# Side-chain replacements in a minibinder against archaeal TATA-box-binding protein

The target is an archaeal TATA-box-binding protein.

Target sequence: MSKPTYKIVNIVASVRFGIEKIIDLNNIAMKNKNTEYNPDTFPGLIYRIQNPKSTILVFSTGKLVLTGLKKEKDVVPITDKVLKVIKKYGAKVTSEPEIKIQNIVASGDLNLRLNLDLMSISLERALYEPEVFPGLIYRMQTPKVVFLIFASGKIVCVGAKSETDVQQAVKQLLKEIEELGFSSD

Starting binder sequence: MSKFEVLVSAAASILREKGELTQEELDDFIKFLINGEDGFTEKELKKLKKKAKKIIKKFSKKLQ

Here is the predicted structure of the unmutated complex.
Amino acid sequence: MSKPTYKIVNIVASVRFGIEKIIDLNNIAMKNKNTEYNPDTFPGLIYRIQNPKSTILVFSTGKLVLTGLKKEKDVVPITDKVLKVIKKYGAKVTSEPEIKIQNIVASGDLNLRLNLDLMSISLERALYEPEVFPGLIYRMQTPKVVFLIFASGKIVCVGAKSETDVQQAVKQLLKEIEELGFSSD
Amino acid sequence: MSKFEVLVSAAASILREKGELTQEELDDFIKFLINGEDGFTEKELKKLKKKAKKIIKKFSKKLQ
């Protein structure tokens, strides 16, 4: 039996921090390349970073949204980089940032063919409507994630809050598949 | 997360990783997932939802 594989393909995090005054997003956009600020179309400033490649949304109220990261360890350094720019051009920052992982998406392969019809009647919180979507949607409670599971053995894990939760969720899913005999192989 | 949000998150993230979605397109889906319909006109929202259905279908075919 081949070992399951997965990789993290996207991390979304939010950051909140204290500010003395509303952040001057126009000044940030004027003074920094790789930023876009068009308030008629979107209230936040878009800040694109290359190393690691990511996009940060900056809101004038003291909120960031970080997207496109693939490693949890990069969240703090990217936050610090953006805060440095905000402190220099945008506003006085009055508190340490509060960082929250909102969503981790991982793509993987169990390396097993799966009987989705059997899984749908055996697993609680599983929805399989192949005429609508060819994968089975499984809402795992511990850890709290949602799996998209395909007959090919391909999986997607959505809604994880840590890399550890992804690892634990995939391990738990494989255990359930093996114990309950969902493999066609 | 709603079923739609789960599917959009998965499709956009995986297609972006495979180079089949631009960063701008991913950003639009992320803006929607975080803020909902706020910040989009009705025309923009209709276009975004139509595109979401297309990427969900494309993504699922790759994993079948």

All structures and changes in binding reported here are computed predictions, not measurements.

## Leu7 to Ala

Introducing Leu7 to Ala is predicted to lower binding sharply. Leu7, in binder helix 1, rests against target Phe133 and Leu148. The mutant cannot be placed reliably on the target, so the cause is uncertain, but this parent may depend on that hydrophobic contact. The starting design remains the parent.

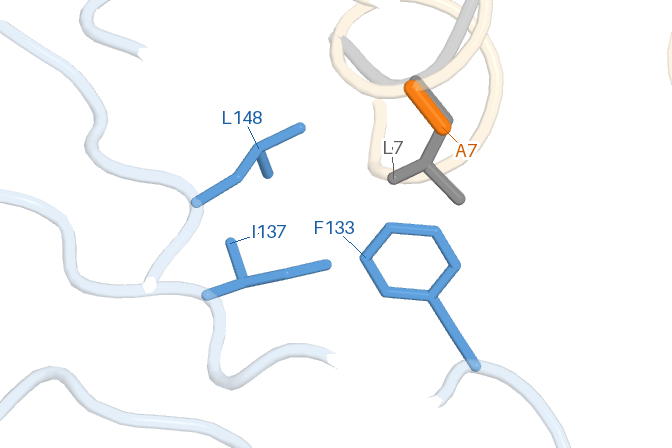
Leu7 to Ala near target Phe133, Ile137 and Leu148, with the old side chain gray, the new one orange and target residues blue. The close-ups each come from a single predicted structure, whose polar contacts are dashed; a bond that most other predictions lack is treated as absent in the text.

## Ser2 to Trp, Ile14 to Leu and Asp27 to Arg

The binder bearing these replacements is predicted to engage the target far less tightly than the parent, which is retained. In the parent, Ser2 grazes target Arg139, Ile14 meets target Ser107 and Val156, and Asp27 in helix 2 forms a salt bridge with target Arg48. The mutant's placement is unreliable. Repulsion between the new arginine and target Arg48 is plausible, but is not tested alone.

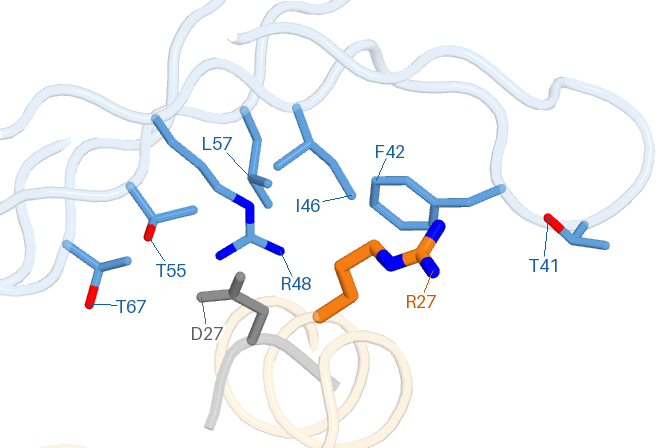
Asp27 to Arg near target Arg48, Thr55 and Leu57.

## Ile14 to Val

Ile14 to Val seems to help predicted binding, and the mutant becomes the parent. The shorter side chain in helix 1 keeps its contact with target Val156 and loses the one with target Ser107. The contacts do not explain the gain.

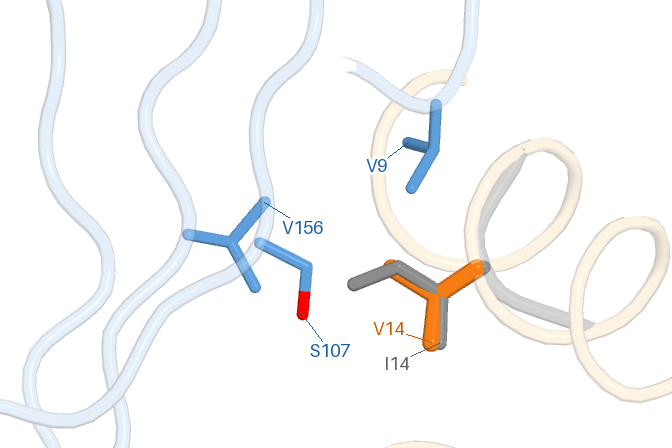
Ile14 to Val near target Val9, Ser107 and Val156.

## Glu17 to Asp, Leu26 to Phe and Lys62 to Tyr

This mutant is expected to bind more strongly than the parent and is carried forward. Asp17 preserves the salt bridges to target Lys7 and Lys70. Phe26 in helix 2 reaches target Asn10 and Gly68, where leucine makes no lasting contact, while position 62 in helix 3 stays unengaged. Binder Arg16 also trades proximity to target Lys53 for Lys70 and hydrogen-bonds to the backbone of target Gly68. The added contacts around that glycine may account for the gain.

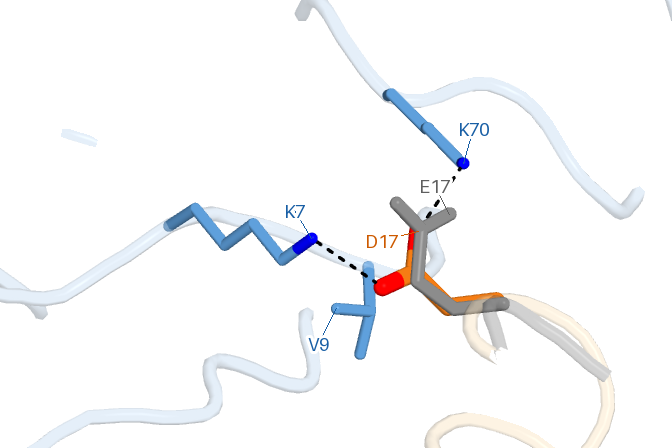
Glu17 to Asp near target Lys7, Val9 and Lys70.

## Val6 to Ile

Introducing Val6 to Ile is predicted to leave binding about the same, and the parent is kept. Val6 in helix 1 touches target Val146, Leu148 and Val158, whereas isoleucine retains only Val146. Binder Ser60 also loses target Phe133. This nonpolar patch appears to tolerate either branched side chain without rewarding the larger.

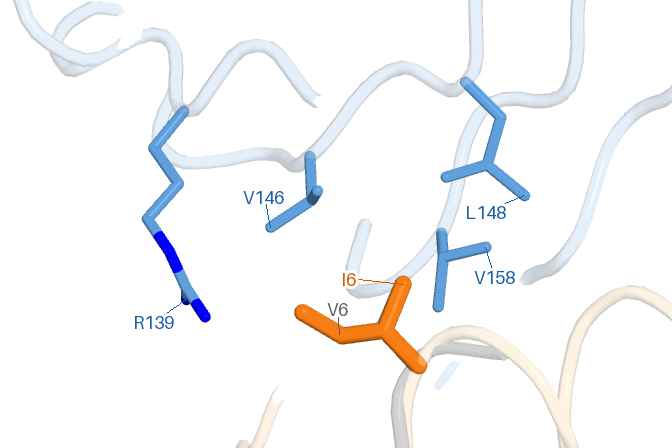
Val6 to Ile near target Val146, Leu148 and Val158.

## Leu7 to Ala, Ile30 to Gln and Leu63 to Met

The binder bearing these replacements is modelled as engaging the target far more tightly, and becomes the parent. Gln30 in helix 2 keeps the contact with target Thr67 and adds a hydrogen bond to target Asn10, which isoleucine's side chain cannot make. Met63 in helix 3 retains target Phe150, Lys154 and the backbone hydrogen bond to Ser152, and also reaches Ile155. Binder Tyr62 gains a backbone hydrogen bond to target Lys154.

Ala7 loses target Phe133 and only brushes Leu148. Since this replacement is strongly unfavorable alone in the starting design, its cost evidently depends on the rest of the binder. The new contacts may compensate for it.

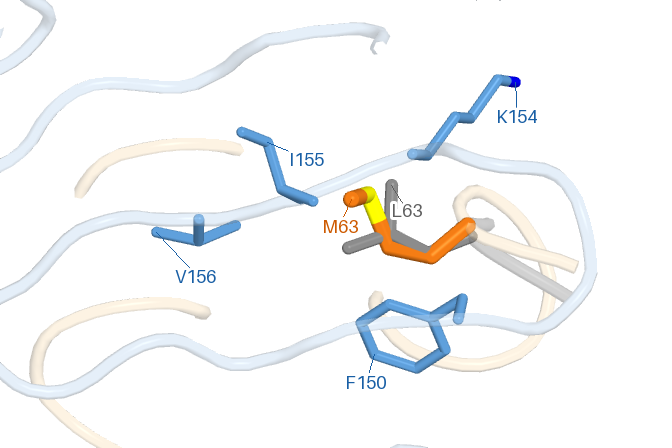
Leu63 to Met near target Phe150, Lys154, Ile155 and Val156.

## Asp17 to Ala, Asp27 to Ser and Ser60 to Leu

Together these replacements seem to hurt predicted binding badly, and none is kept. Ala17 cannot pair with target Lys7 and Lys70, and Ser27 loses both the salt bridge to target Arg48 and the hydrogen bond to Thr55. Binder Arg16 also loses its hydrogen bonds to the target backbone. Leu60 in helix 3 adds contacts with target Phe133 and Phe150, but the loss of charge pairing probably outweighs any benefit.

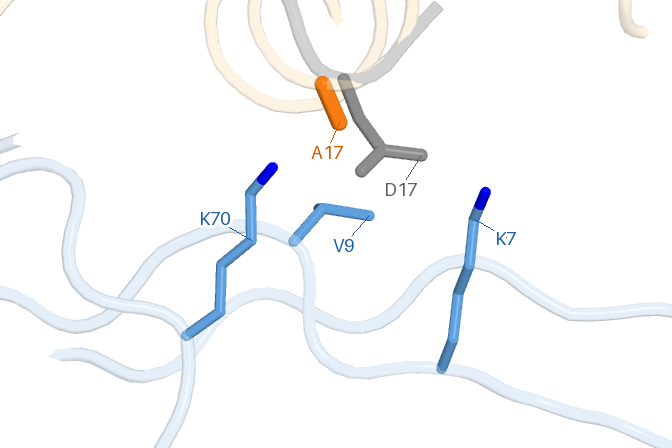
Asp17 to Ala near target Lys7, Val9 and Lys70.

## Asn35 to Phe, Gly39 to Tyr and Ser60 to Ala

This mutant is expected to show stronger binding than the parent and replaces it. Asn35 in helix 2 touches only target Phe42, whereas phenylalanine also reaches target Leu57 and Phe59. In the following loop, Gly39 skims target Thr41, while tyrosine lies against target Phe42 and Pro43. Ala60 meets target Pro134 as serine does, and binder Ile34 shifts from target Val65 to Val12. Aromatic rings covering a hydrophobic surface offer the likeliest explanation.

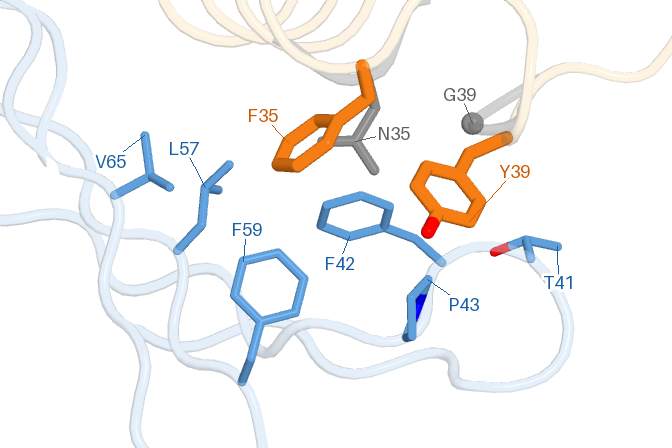
Asn35 to Phe and Gly39 to Tyr near target Phe42, Pro43, Leu57 and Phe59.

## Phe35 to Asn, Tyr39 to Leu and Ala60 to Ser

Introducing these replacements is predicted to lower binding, so the parent stands. Leu39 and Ser60 keep the same target partners as their predecessors, but Asn35 gives up target Leu57 and Phe59. This points to the ring at binder position 35, although the tyrosine may also matter.

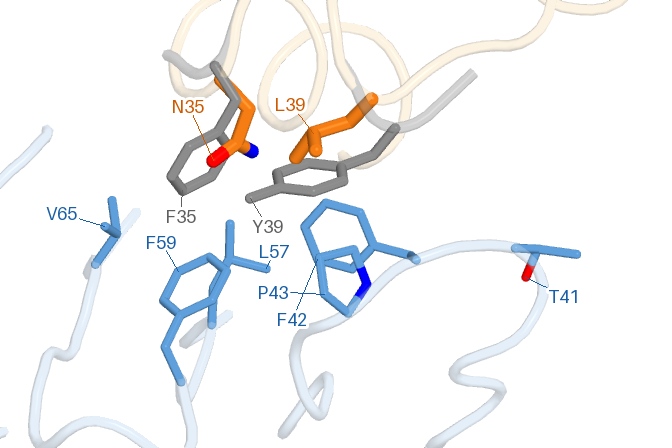
Phe35 to Asn and Tyr39 to Leu near target Phe42, Pro43, Leu57 and Phe59.

## Ser13 to Ala, Arg16 to Ala and Gln30 to Trp

The binder bearing these replacements is computed to engage the target much less tightly and is set aside. Ser13 in helix 1 and Gln30 both hydrogen-bond to target Asn10, and neither successor does. Ala16 loses arginine's hydrogen bonds to the backbone of target Lys53 and Gly68. Trp30 leaves target Thr67 for Phe42, Ile46 and Leu57. Added hydrophobic contact apparently cannot substitute for this polar network.

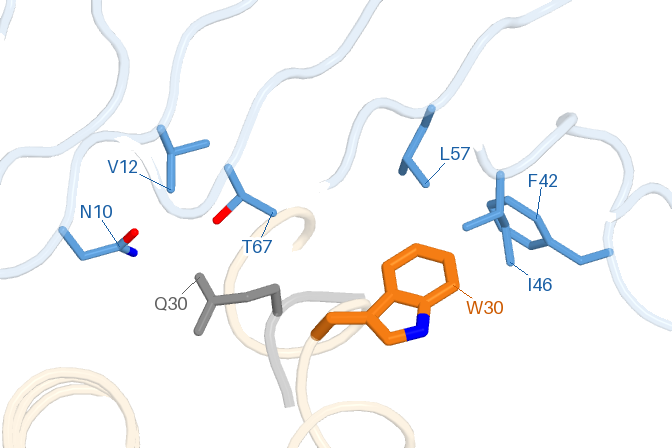
Gln30 to Trp near target Asn10, Phe42, Ile46, Leu57 and Thr67.

## Val14 to Ala, Phe26 to Asp and Asp27 to Met

This combination seems very harmful to predicted binding, and the parent is unchanged. Ala14 loses contacts that are already marginal. Asp26 no longer reaches target Asn10 or Gly68, and Met27 exchanges target Arg48 and Thr55 for nonpolar contact with Ile46. Binder Arg16 moves from the target backbone to Asn10. The acid now at position 26 does not take over the salt bridge, suggesting that charge must be precisely placed.

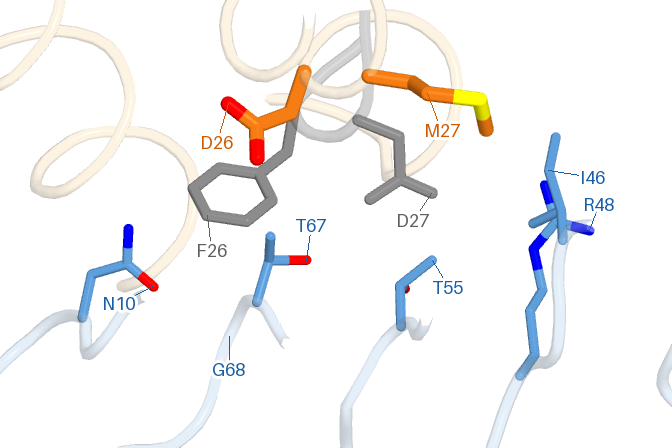
Phe26 to Asp and Asp27 to Met near target Asn10, Arg48, Thr55 and Gly68.

## Ala10 to Asp, Glu24 to Asp and Lys31 to Ser

This mutant is expected to bind far more weakly than the parent and is not adopted. Ala10 in helix 1 sits against target Leu148 and Val156. Aspartate there also reaches Val158, but stripping water from a charge among these nonpolar residues is probably costly. In helix 2, Asp24 turns a faint contact with target Arg48 into a salt bridge, and Ser31 still touches target Phe42. Binder Phe35, however, loses target Phe42 and Leu57.

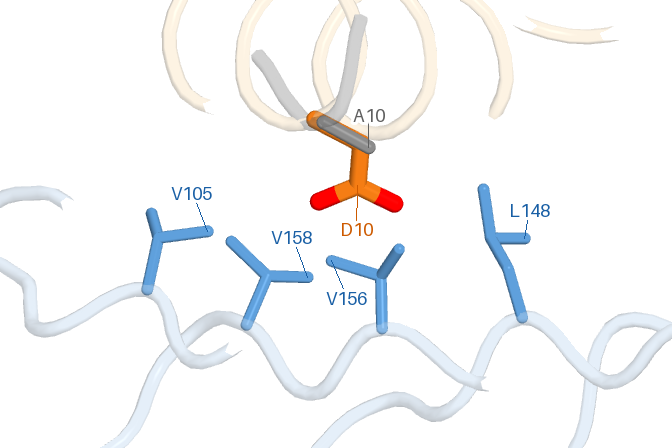
Ala10 to Asp near target Val105, Leu148, Val156 and Val158.

## Arg16 to His, Phe35 to Arg and Phe59 to Arg

Introducing these replacements is predicted to lower binding greatly, and the parent is retained. His16 only grazes target Lys53, without arginine's hydrogen bonds. Arg35 abandons the patch around target Phe42. Binder Phe59 in helix 3 covers target Leu148, Phe150 and Val156, where arginine finds no stable contact. Binder Tyr62 and Met63 also lose their backbone hydrogen bonds. Charged side chains appear ill-suited to both hydrophobic patches, though the effects cannot be separated.

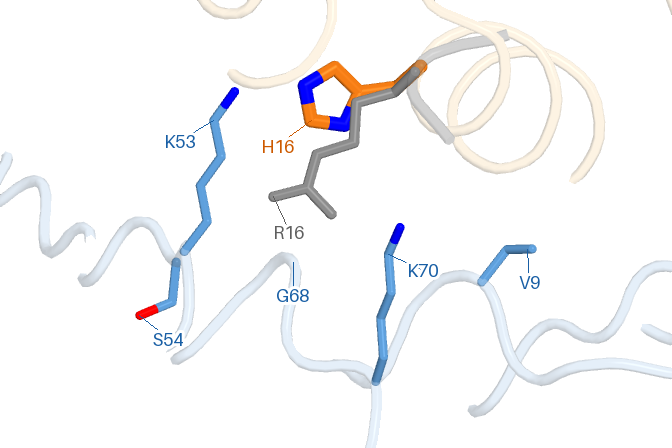
Arg16 to His near target Lys53, Gly68 and Lys70.

## Ser2 to Gln

The binder bearing Ser2 to Gln is predicted to engage the target about as tightly as the parent, which is kept. Both side chains in this N-terminal loop make only glancing contact with target Arg139, consistent with a peripheral position.

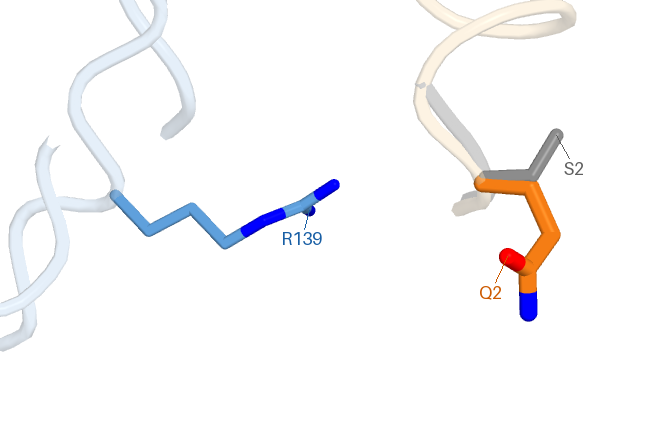
Ser2 to Gln near target Arg139.

## Phe26 to Ile, Phe35 to Asn and Met63 to Phe

These replacements seem to hurt predicted binding substantially and are dropped. Ile26, like leucine and aspartate, fails to engage target Asn10 and Gly68, and binder Arg16 again loses its hydrogen bonds to the target backbone. Asn35 only skims target Phe42 and Phe59. Phe63 keeps methionine's partners and adds target Val156, so the rings lost from helix 2 are the likelier cause.

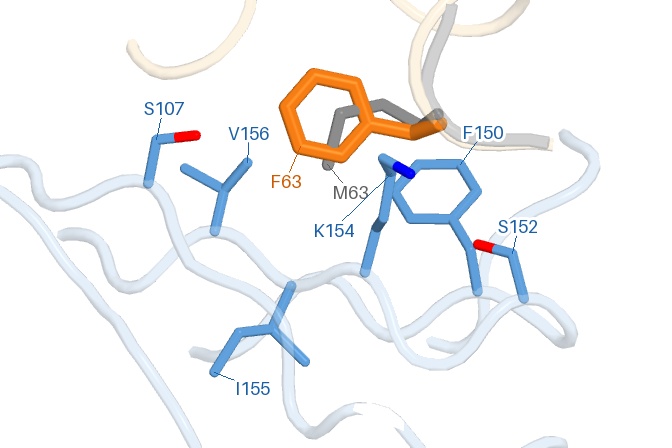
Met63 to Phe near target Phe150, Lys154, Ile155 and Val156.

## Asp27 to Val, Phe35 to Ile and Tyr62 to Phe

This mutant is expected to show weaker binding than the parent, which stays in place. Val27 touches target Thr55 but loses the hydrogen bond to it and the salt bridge to Arg48. Ile35 retains target Phe42 and Phe59 but not Leu57. Phe62 preserves the backbone hydrogen bond to target Lys154, which needs no side-chain hydroxyl. The decline therefore probably arises in helix 2.

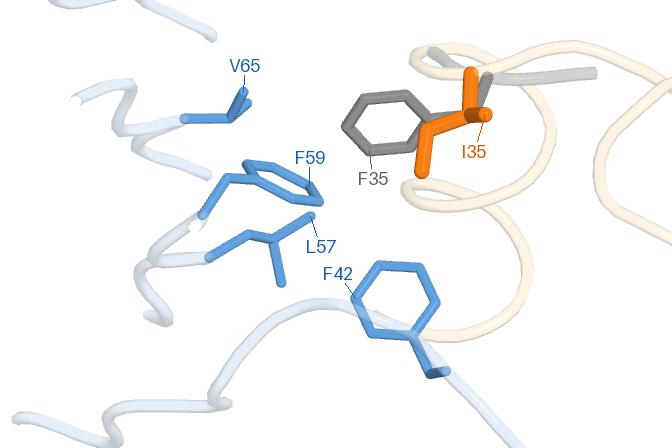
Phe35 to Ile near target Phe42, Leu57 and Phe59.

## What the predictions favor against this target

The best design is the parent established by Asn35 to Phe, Gly39 to Tyr and Ser60 to Ala. It also carries Ala7, Val14, Asp17, Phe26, Gln30, Tyr62 and Met63. Its interface is modelled with confidence, and its predicted binding is far stronger than that of the starting design.

Final binder sequence: MSKFEVAVSAAASVLRDKGELTQEEFDDFQKFLIFGEDYFTEKELKKLKKKAKKIIKKFAKYMQ

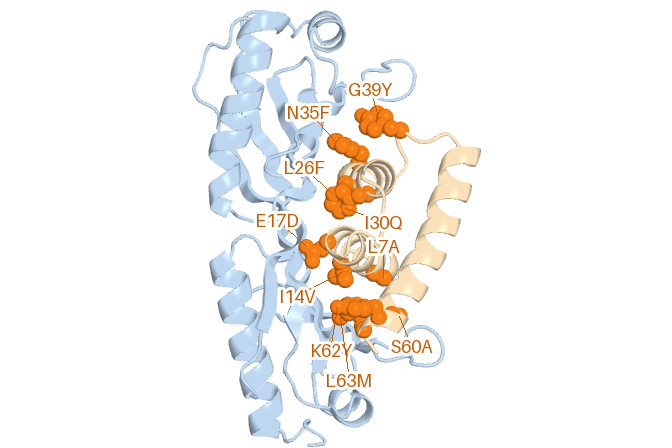
The final complex, with the target pale blue, the binder pale orange and side chains that differ from the start as orange spheres.

Most replacements are tested in groups, so individual preferences are inferences. The predictions favor hydrophobic coverage on either side of a polar region. On one side, binder Phe35 and Tyr39 cover the patch formed by target Phe42, Pro43, Leu57 and Phe59. On the other, binder Val6, Ala10, Phe59 and Met63 supply nonpolar side chains to the surface around target Val146, Leu148, Phe150 and Val156. Valine is preferred to isoleucine at binder position 14, and the need for leucine at position 7 depends on context.

In the polar region, the predictions favor an acid at binder position 17 for target Lys7 and Lys70, and another at 27 for target Arg48. Binder Ser13 and Gln30 provide hydrogen bonds to target Asn10, while a long donor at 16 and an aromatic ring at 26 meet target Gly68. They disfavor removing these acids or hydrogen-bonding groups, giving up the rings at 26 and 35, and placing charge at binder positions 10, 35 or 59.